The target was a beta/gamma crystallin from Pseudomonadota.

Target sequence: MKAKCCFMALGVGLSTPAFADAGARHANAIERITTRGGTAKSEDPRIHCDSLRIDEKRVRYFLRHARSSSQFNYARAYETGSCSASAVVRFKGGREFRLAIDDGTGWGTTESKRSVSYLYCEACTDLLEPDFDFKEPASP

Starting antibody Fv, with each chain numbered sequentially: VH: QVQLVQSGAEVKKPGSSVKVSCKASGYNFLLKRISWVRQAPGQGLEWIGGINSHWGLTNYNAKFQGRVTITVDKSTTTAYMELSSLRSEDTAVYFCAREVYKGGQVNMDVWGQGTTVTVSS VL: DIQMTQSPSSLSASVGDRVTITCKASQSIYNFLAWYQQKPGKAPKFLIYAASKLESGVPDRFSGSGSGTDFTLTISSLQPEDFATYFCQQLFTKPFTFGQGTKLEIK

A model of the two together, with the target as the first chain:
């Protein structure tokens, strides 16, 4: 049941089609993952996301299993006011992007200086829960 | 196993309200939305609205806006749909359904057994 | 609202027949389409998502195809348990609208 969506890892020196299909190899060049505060936020200030977690393990899991998709597909799945958690991913050579992982959907986005990518991870619906089970997804 | 169990059949007078419950079990209730859908006799299915169980955020079909209220009780893992100012055309079977993301899209994978609401004078 | 129109409204067939049911959207919904089976007095049973992907536990005699506005559900060799009403649903934009249904009856 593994979804094969191509993902774009955007930033200087990060290419999208090759990363989507062989993303683990290019993502292996990660130098540092920074999770500011380690918690999720919502665009709605009335919503408190403090029970949700982002850390290096979650970021690596998401990037390993996510596939590239489109803004169009993301917009159709987007739930206004949902929590998301973000991290900065820096690669060897100085390239970086900001990753935001949405709670409960399996979707995430990357943002660099010049571009935005939309990633979908079938196995990541519950990724931000503190007790998430990091087992490998079944092959399609 | 994942299960949605709904409250029993209701007979109502025009102008009154009905509140249908949907008890969820077998999954993390807070992680999935609940939709409500109805089916009038001999008719197709009609989406009423949904709620984010985690945050209580709702969306409604404009057809029902102003007459429908969808809520959750996290402590009992139960969703509710209340429809007010009932008319005879509100006679239907009312279903709750769990929303999930599959293939990057919202889908309704598990449904309650349905609650028959009859509105008659 | 996106109107979903199914054809035919009803269909008679025999066990072993190949059956095709169509669903047409009033505007492009890309592949944001699900199929359901419903037996009398029961809730809909989820069959297919993203136009063509089978839900776990659904027999492989069921298949879905199409994108844009025209979609097809095919049952390759009918079994006795397949006699039911079938609905499509668009999940492209709210309100999430359903086709009116196709009743598949034993001949």

All structures and binding changes were computed rather than measured, and reflect how a structure prediction model rated each variant's interface.

## Design 1: heavy 54

The first edit was H to R at heavy position 54, in CDR-H2, where histidine only grazed target S51, L52, D103 and E129. Predicted affinity increased, and this design became the template, the basis for further edits. Arginine formed salt bridges with target D103 and E129, so its length and positive charge probably suited this acidic patch.

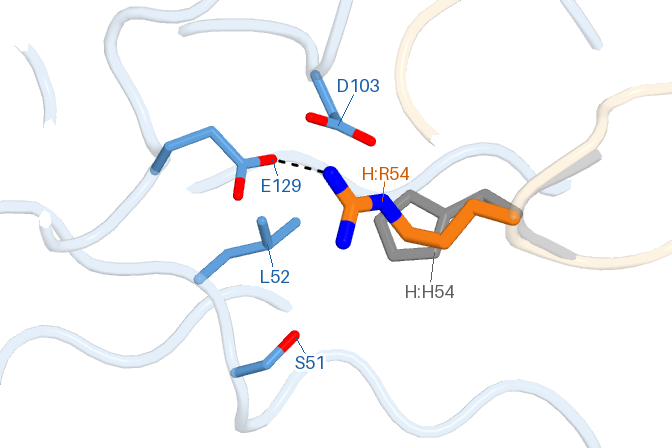
H to R at heavy 54, with the old side chain gray, the new one orange, and target S51, L52, D103 and E129 blue. Each close-up shows one of several predicted models, with close polar atoms joined by dashes; a bond that most other predictions lack is treated as absent in the text.

## Design 2: heavy 31

In CDR-H1, L to T at heavy position 31 replaced a leucine lying against target D126 and E129. The predicted gain was large, and the edit was carried forward. Threonine still rested against target E129. The contacts did not explain so large a gain, though a small polar residue may fit beside two carboxylates better than a hydrophobic one.

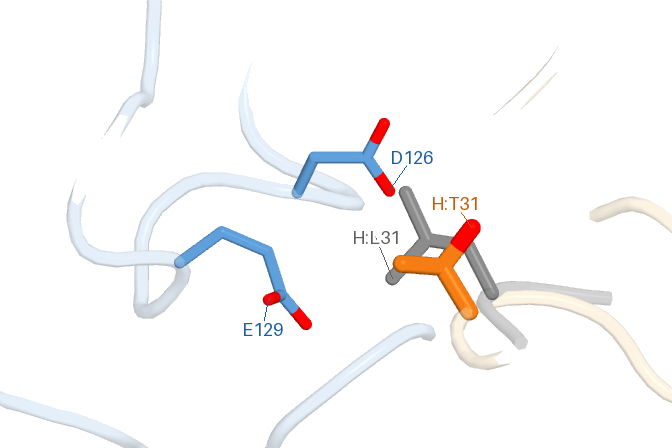
L to T at heavy 31, beside target D126 and E129.

## Design 3: heavy 54

R to N at heavy position 54 replaced the arginine that paired with target E129 in the template. The design underperformed in silico and was set aside. Asparagine only brushed target D103. Heavy T31 gained a hydrogen bond to target D126, which apparently did not repay the lost salt bridge.

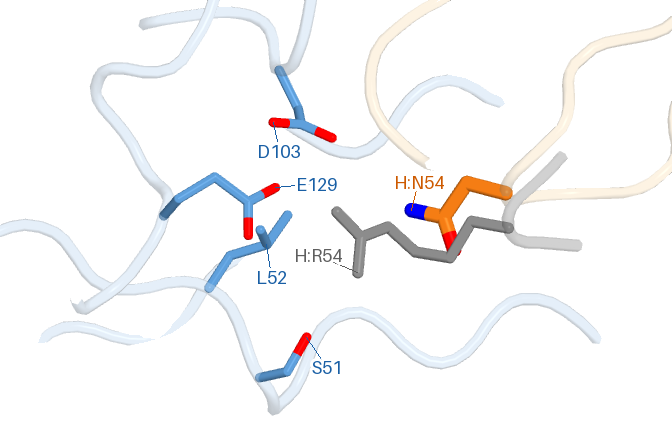
R to N at heavy 54, with target S51, L52, D103 and E129.

## Design 4: heavy 54 and 104

This design combined R to S at heavy position 54 with G to A at heavy position 104, in CDR-H3. The arginine had paired with target E129, and the glycine backbone had hydrogen-bonded to target W107 and Y120. A large predicted loss followed, and neither edit was kept. The antibody could not be placed reliably on the target. Lost charge or crowding by the added methyl group could have contributed, but the two were not separable.

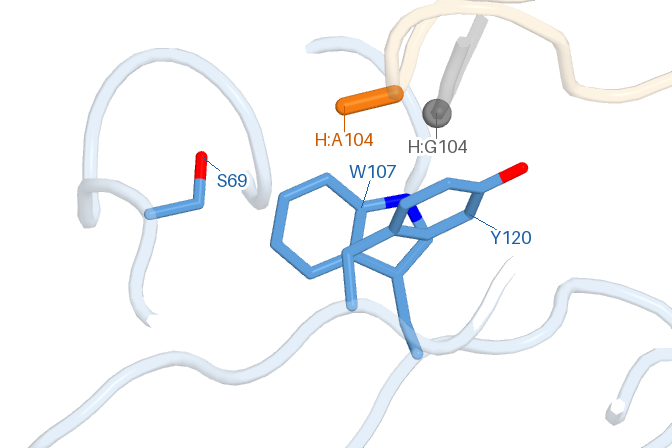
G to A at heavy 104, with target S69, W107 and Y120.

## Design 5: heavy 54

R to Y at heavy position 54 exchanged the partner of target E129 for an aromatic residue. The design was predicted to bind far more weakly, so arginine stayed. The modelled complex was too uncertain for its contacts to be read. Histidine, asparagine and tyrosine had each fared worse than arginine, suggesting a need for a long, positively charged side chain.

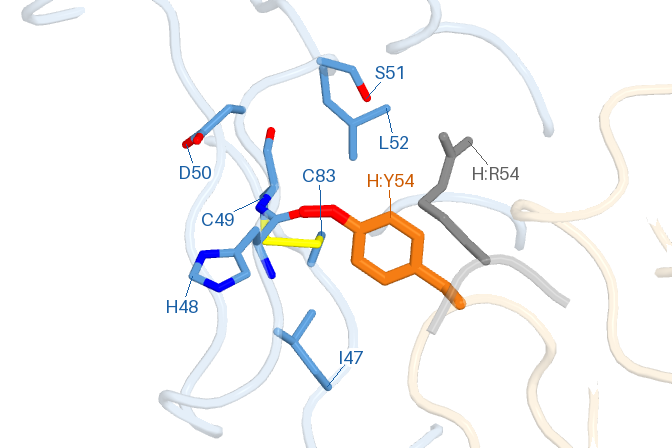
R to Y at heavy 54, with target I47 through L52 and C83.

## Design 6: light 30

In CDR-L1, Y to F at light position 30 removed the hydroxyl from a ring resting on target F72. Predicted affinity was essentially unchanged, and the template kept tyrosine. Phenylalanine met the same target residue, which implied that the hydroxyl contributed little.

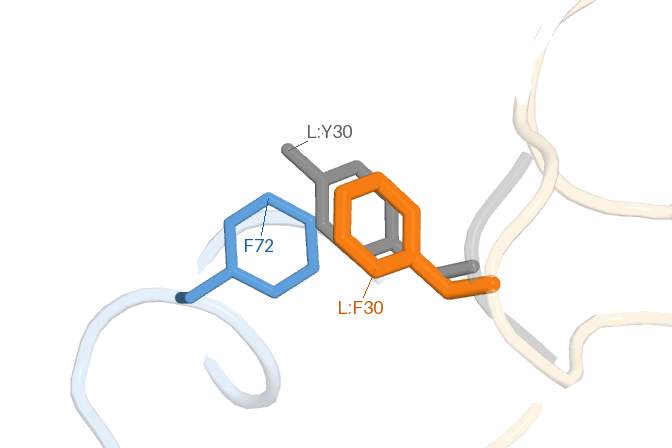
Y to F at light 30, beside target F72.

## Design 7: heavy 52 and 55

Two CDR-H2 edits came together, N to K at heavy position 52 and W to Y at heavy position 55. Asparagine had hydrogen-bonded to target E79, while tryptophan had lain against target I47 and C83. The pair outperformed the template in silico, and both edits were carried forward.

Lysine lay along target E79, formed a salt bridge with it and hydrogen-bonded to the backbone of target D103. Tyrosine contacted target I47, S82 and C83, with hydrogen bonds to the C83 backbone and to D103. Heavy R33 lost its salt bridge to target E79, but heavy N28 and T31 gained hydrogen bonds to target E129 and D126, respectively. The richer polar network probably explained the gain, although neither edit could be credited alone.

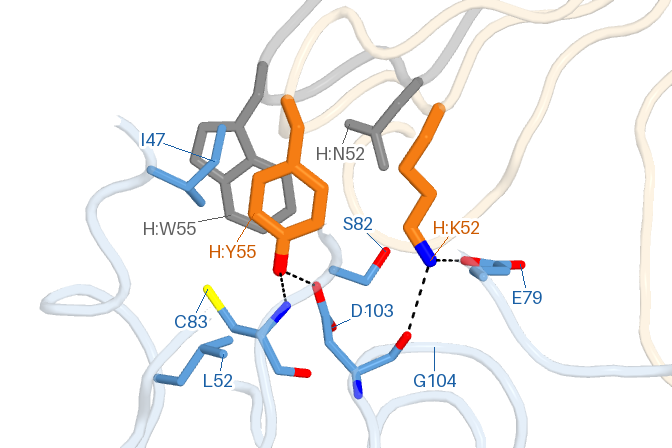
N to K at heavy 52 and W to Y at heavy 55, with target I47, E79, S82, C83 and D103.

## Design 8: heavy 104

G to L at heavy position 104 added a bulky side chain where the backbone bonded to target W107 and Y120. Predicted affinity decreased sharply, and the edit was dropped. Leucine touched target Y120, but both backbone bonds disappeared, as did hydrogen bonds from heavy T31 and K52. New contacts, including those between heavy Y101 and target W107, did not compensate. The side chain likely kept the loop from seating closely.

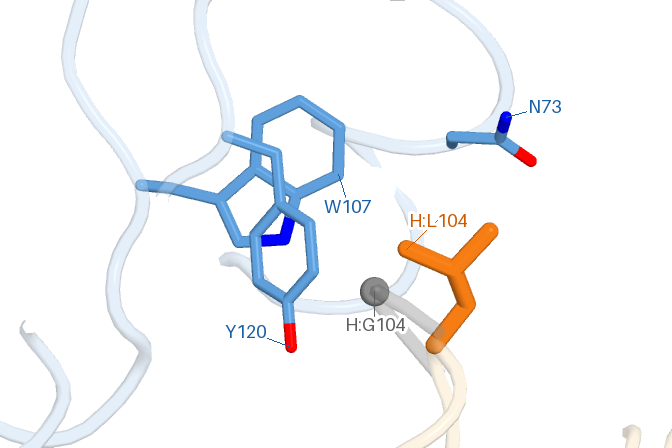
G to L at heavy 104, with target N73, W107 and Y120.

## Design 9: heavy 104

G to T at heavy position 104 put a small polar side chain on the same partner of target W107 and Y120. This was predicted to destabilize the complex greatly, and glycine remained. Threonine leaned on target N73 and W107 without either backbone bond, and heavy G103 switched its hydrogen bond from target E122 to Y120. Since polar and hydrophobic replacements both fared badly, the loop probably depended on glycine's small size or backbone freedom.

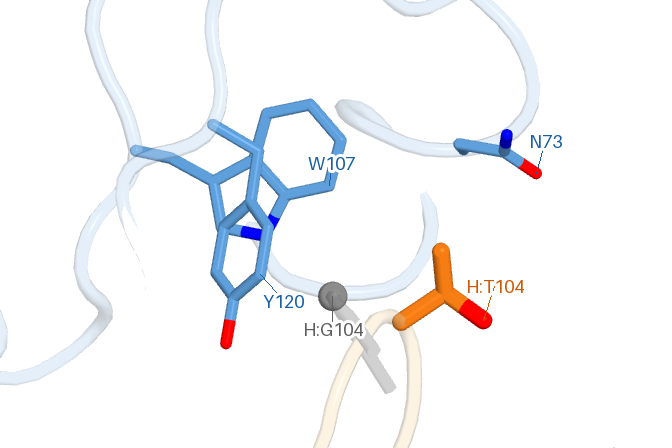
G to T at heavy 104, with target N73, W107 and Y120.

## Design 10: heavy 31 and 52

T to K at heavy position 31 was paired with K to Y at heavy position 52. The threonine had contacted target D126 and E129, and the lysine had held target E79 and the D103 backbone. The design underperformed by a wide margin in silico and was discarded.

Heavy K31 formed salt bridges with target D126 and D131, while heavy Y52 hydrogen-bonded to target D103. Target E79 passed back to heavy R33, and heavy N28 lost hold of target E129. The new salt bridges seemed not to offset the disrupted network, though either edit could have been responsible.

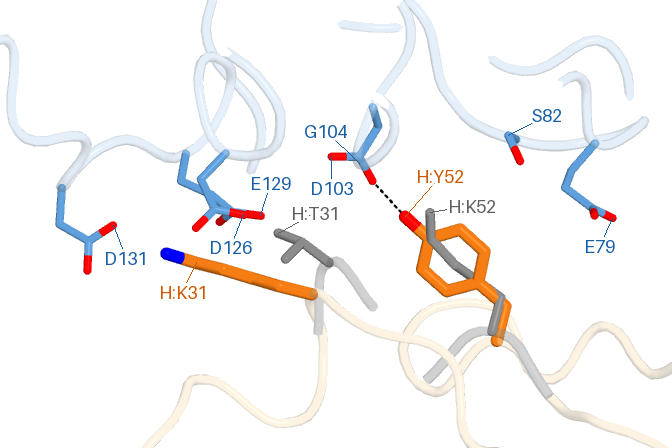
T to K at heavy 31 and K to Y at heavy 52, with target E79, D103, D126, E129 and D131.

## Design 11: heavy 28 and 31

CDR-H1 received N to R at heavy position 28 and T to R at heavy position 31. The old residues had hydrogen-bonded to target E129 and D126, respectively. The result was a predicted loss, leaving the template in place. Both arginines paired with target D131, and heavy R31 also bridged to target D126 and E129. Heavy K52, however, lost its bonds to target E79 and D103. Extra charge on one loop may have drawn its neighbor out of position.

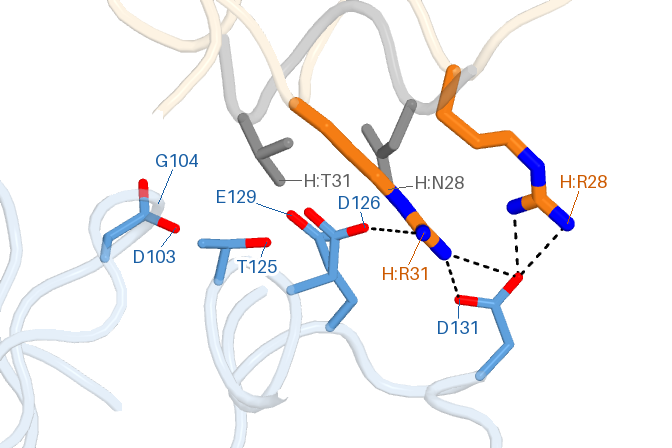
N to R at heavy 28 and T to R at heavy 31, with target D126, E129 and D131.

## Design 12: heavy 55 and 104

Y to L at heavy position 55 accompanied G to L at heavy position 104. Tyrosine had engaged target I47, S82, C83 and D103, and glycine had bonded to target W107 and Y120. Predicted affinity decreased steeply, and the template stood. No dependable arrangement of the complex emerged. Leucine at heavy 104 had been very costly alone, so this result said little about heavy 55.

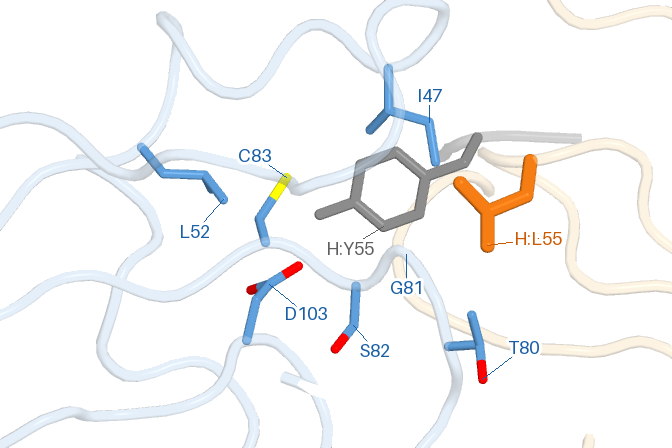
Y to L at heavy 55, with target I47, S82, C83 and D103.

## Design 13: heavy 33 and 52

The edits were R to Y at heavy position 33, in CDR-H1, and K to V at heavy position 52. Arginine had made only glancing contact with target E79, whereas lysine had bonded to both E79 and the target D103 backbone. The design was predicted to bind much more weakly and was not retained.

Tyrosine settled against target E79, which also gained a salt bridge from light K94. Valine found no consistent partner, and heavy N28 and T31 lost their hydrogen bonds. Losing lysine's reach and charge was a plausible cause, as in design 10, but neither design isolated it.

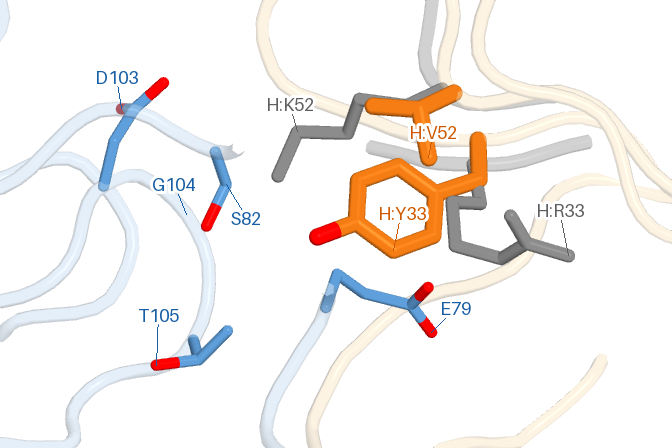
R to Y at heavy 33 and K to V at heavy 52, with target E79 and D103.

## Design 14: heavy 55

Y to L at heavy position 55 was now made alone, replacing the ring that met target I47, S82, C83 and D103. The predicted loss was large, and tyrosine was kept. Leucine touched only target I47 and made neither of tyrosine's hydrogen bonds, while heavy K52 lost its bond to the target D103 backbone. Hydrophobicity alone appeared insufficient here.

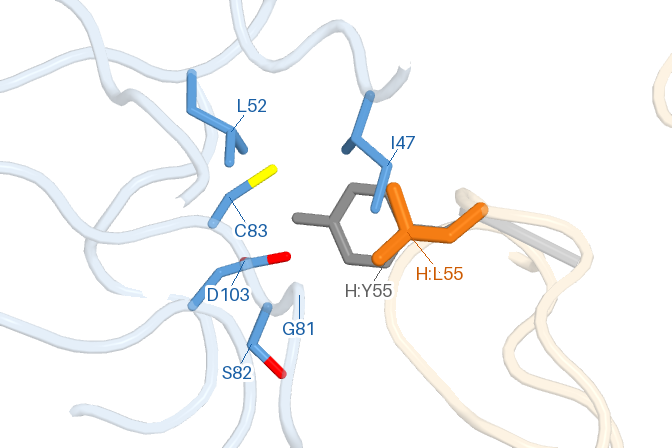
Y to L at heavy 55, among target I47, L52, G81, S82, C83 and D103.

## Design 15: light 32

In CDR-L1, F to Y at light position 32 added a hydroxyl to a ring lying against target F72 and R76. The design roughly matched the template in silico and was not adopted. Tyrosine stayed against target R76 and traded the F72 contact for a hydrogen bond to target N73, apparently an even exchange.

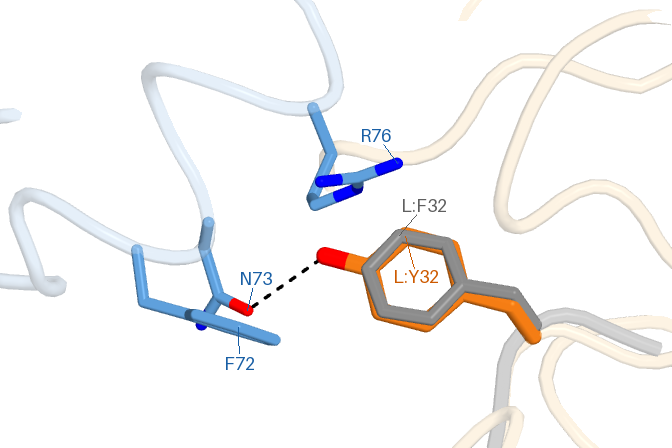
F to Y at light 32, with target F72, N73 and R76.

## Design 16: heavy 55

Y to F at heavy position 55 removed the hydroxyl from the residue that hydrogen-bonded to target D103 and the C83 backbone. Predicted affinity decreased, so the template was unchanged. Phenylalanine still lay against target I47 and C83, but both bonds were gone, and heavy N28, K52 and L57 each lost a contact. The loss was smaller than with leucine, suggesting that ring and hydroxyl both contributed.

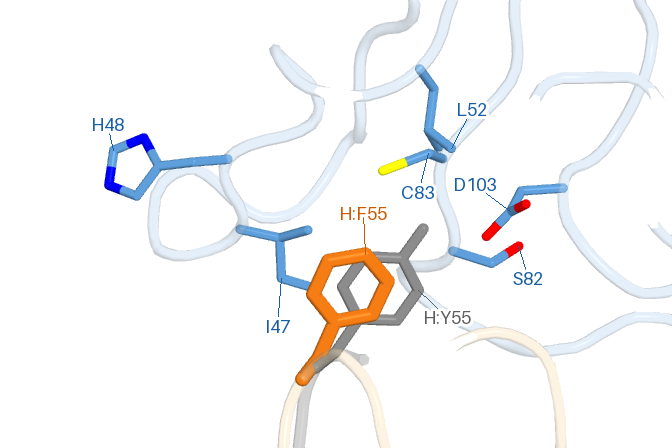
Y to F at heavy 55, with target I47, S82, C83 and D103.

## What the predictions favored

Design 7 was the best overall and was predicted to bind far more tightly than the start. It carried four heavy chain edits: L to T at position 31, N to K at 52, H to R at 54 and W to Y at 55.

Final sequence: VH: QVQLVQSGAEVKKPGSSVKVSCKASGYNFLTKRISWVRQAPGQGLEWIGGIKSRYGLTNYNAKFQGRVTITVDKSTTTAYMELSSLRSEDTAVYFCAREVYKGGQVNMDVWGQGTTVTVSS VL: DIQMTQSPSSLSASVGDRVTITCKASQSIYNFLAWYQQKPGKAPKFLIYAASKLESGVPDRFSGSGSGTDFTLTISSLQPEDFATYFCQQLFTKPFTFGQGTKLEIK

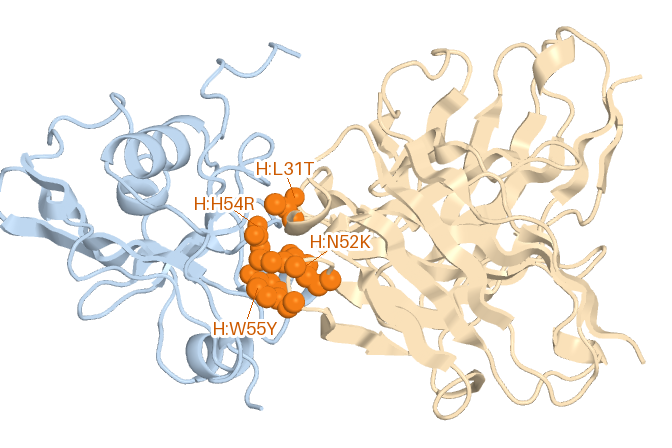
The final complex, with the target pale blue, the binder pale orange and the side chains that differ from the start as orange spheres.

The predictions favored a binder that met this acidic surface with well-placed positive charges: heavy K52 at target E79, heavy R54 at target D103 and E129, and the unedited heavy K32 at target D126. They preferred a small polar threonine at heavy 31, both ring and hydroxyl at heavy 55, and glycine at heavy 104, whose backbone bonded to target W107 and Y120. Heavy Y101 also made extensive contacts but was never varied. Light Y30, F32 and F92 formed an aromatic patch against target F72 and R76, with tyrosine and phenylalanine about equal at light 30 and 32.

The predictions disfavored adding a side chain at heavy 104, a neutral residue at heavy 54 and leucine at heavy 55. Combinations that replaced heavy K52 or put long basic residues into CDR-H1 also fared worse, even when they created new salt bridges.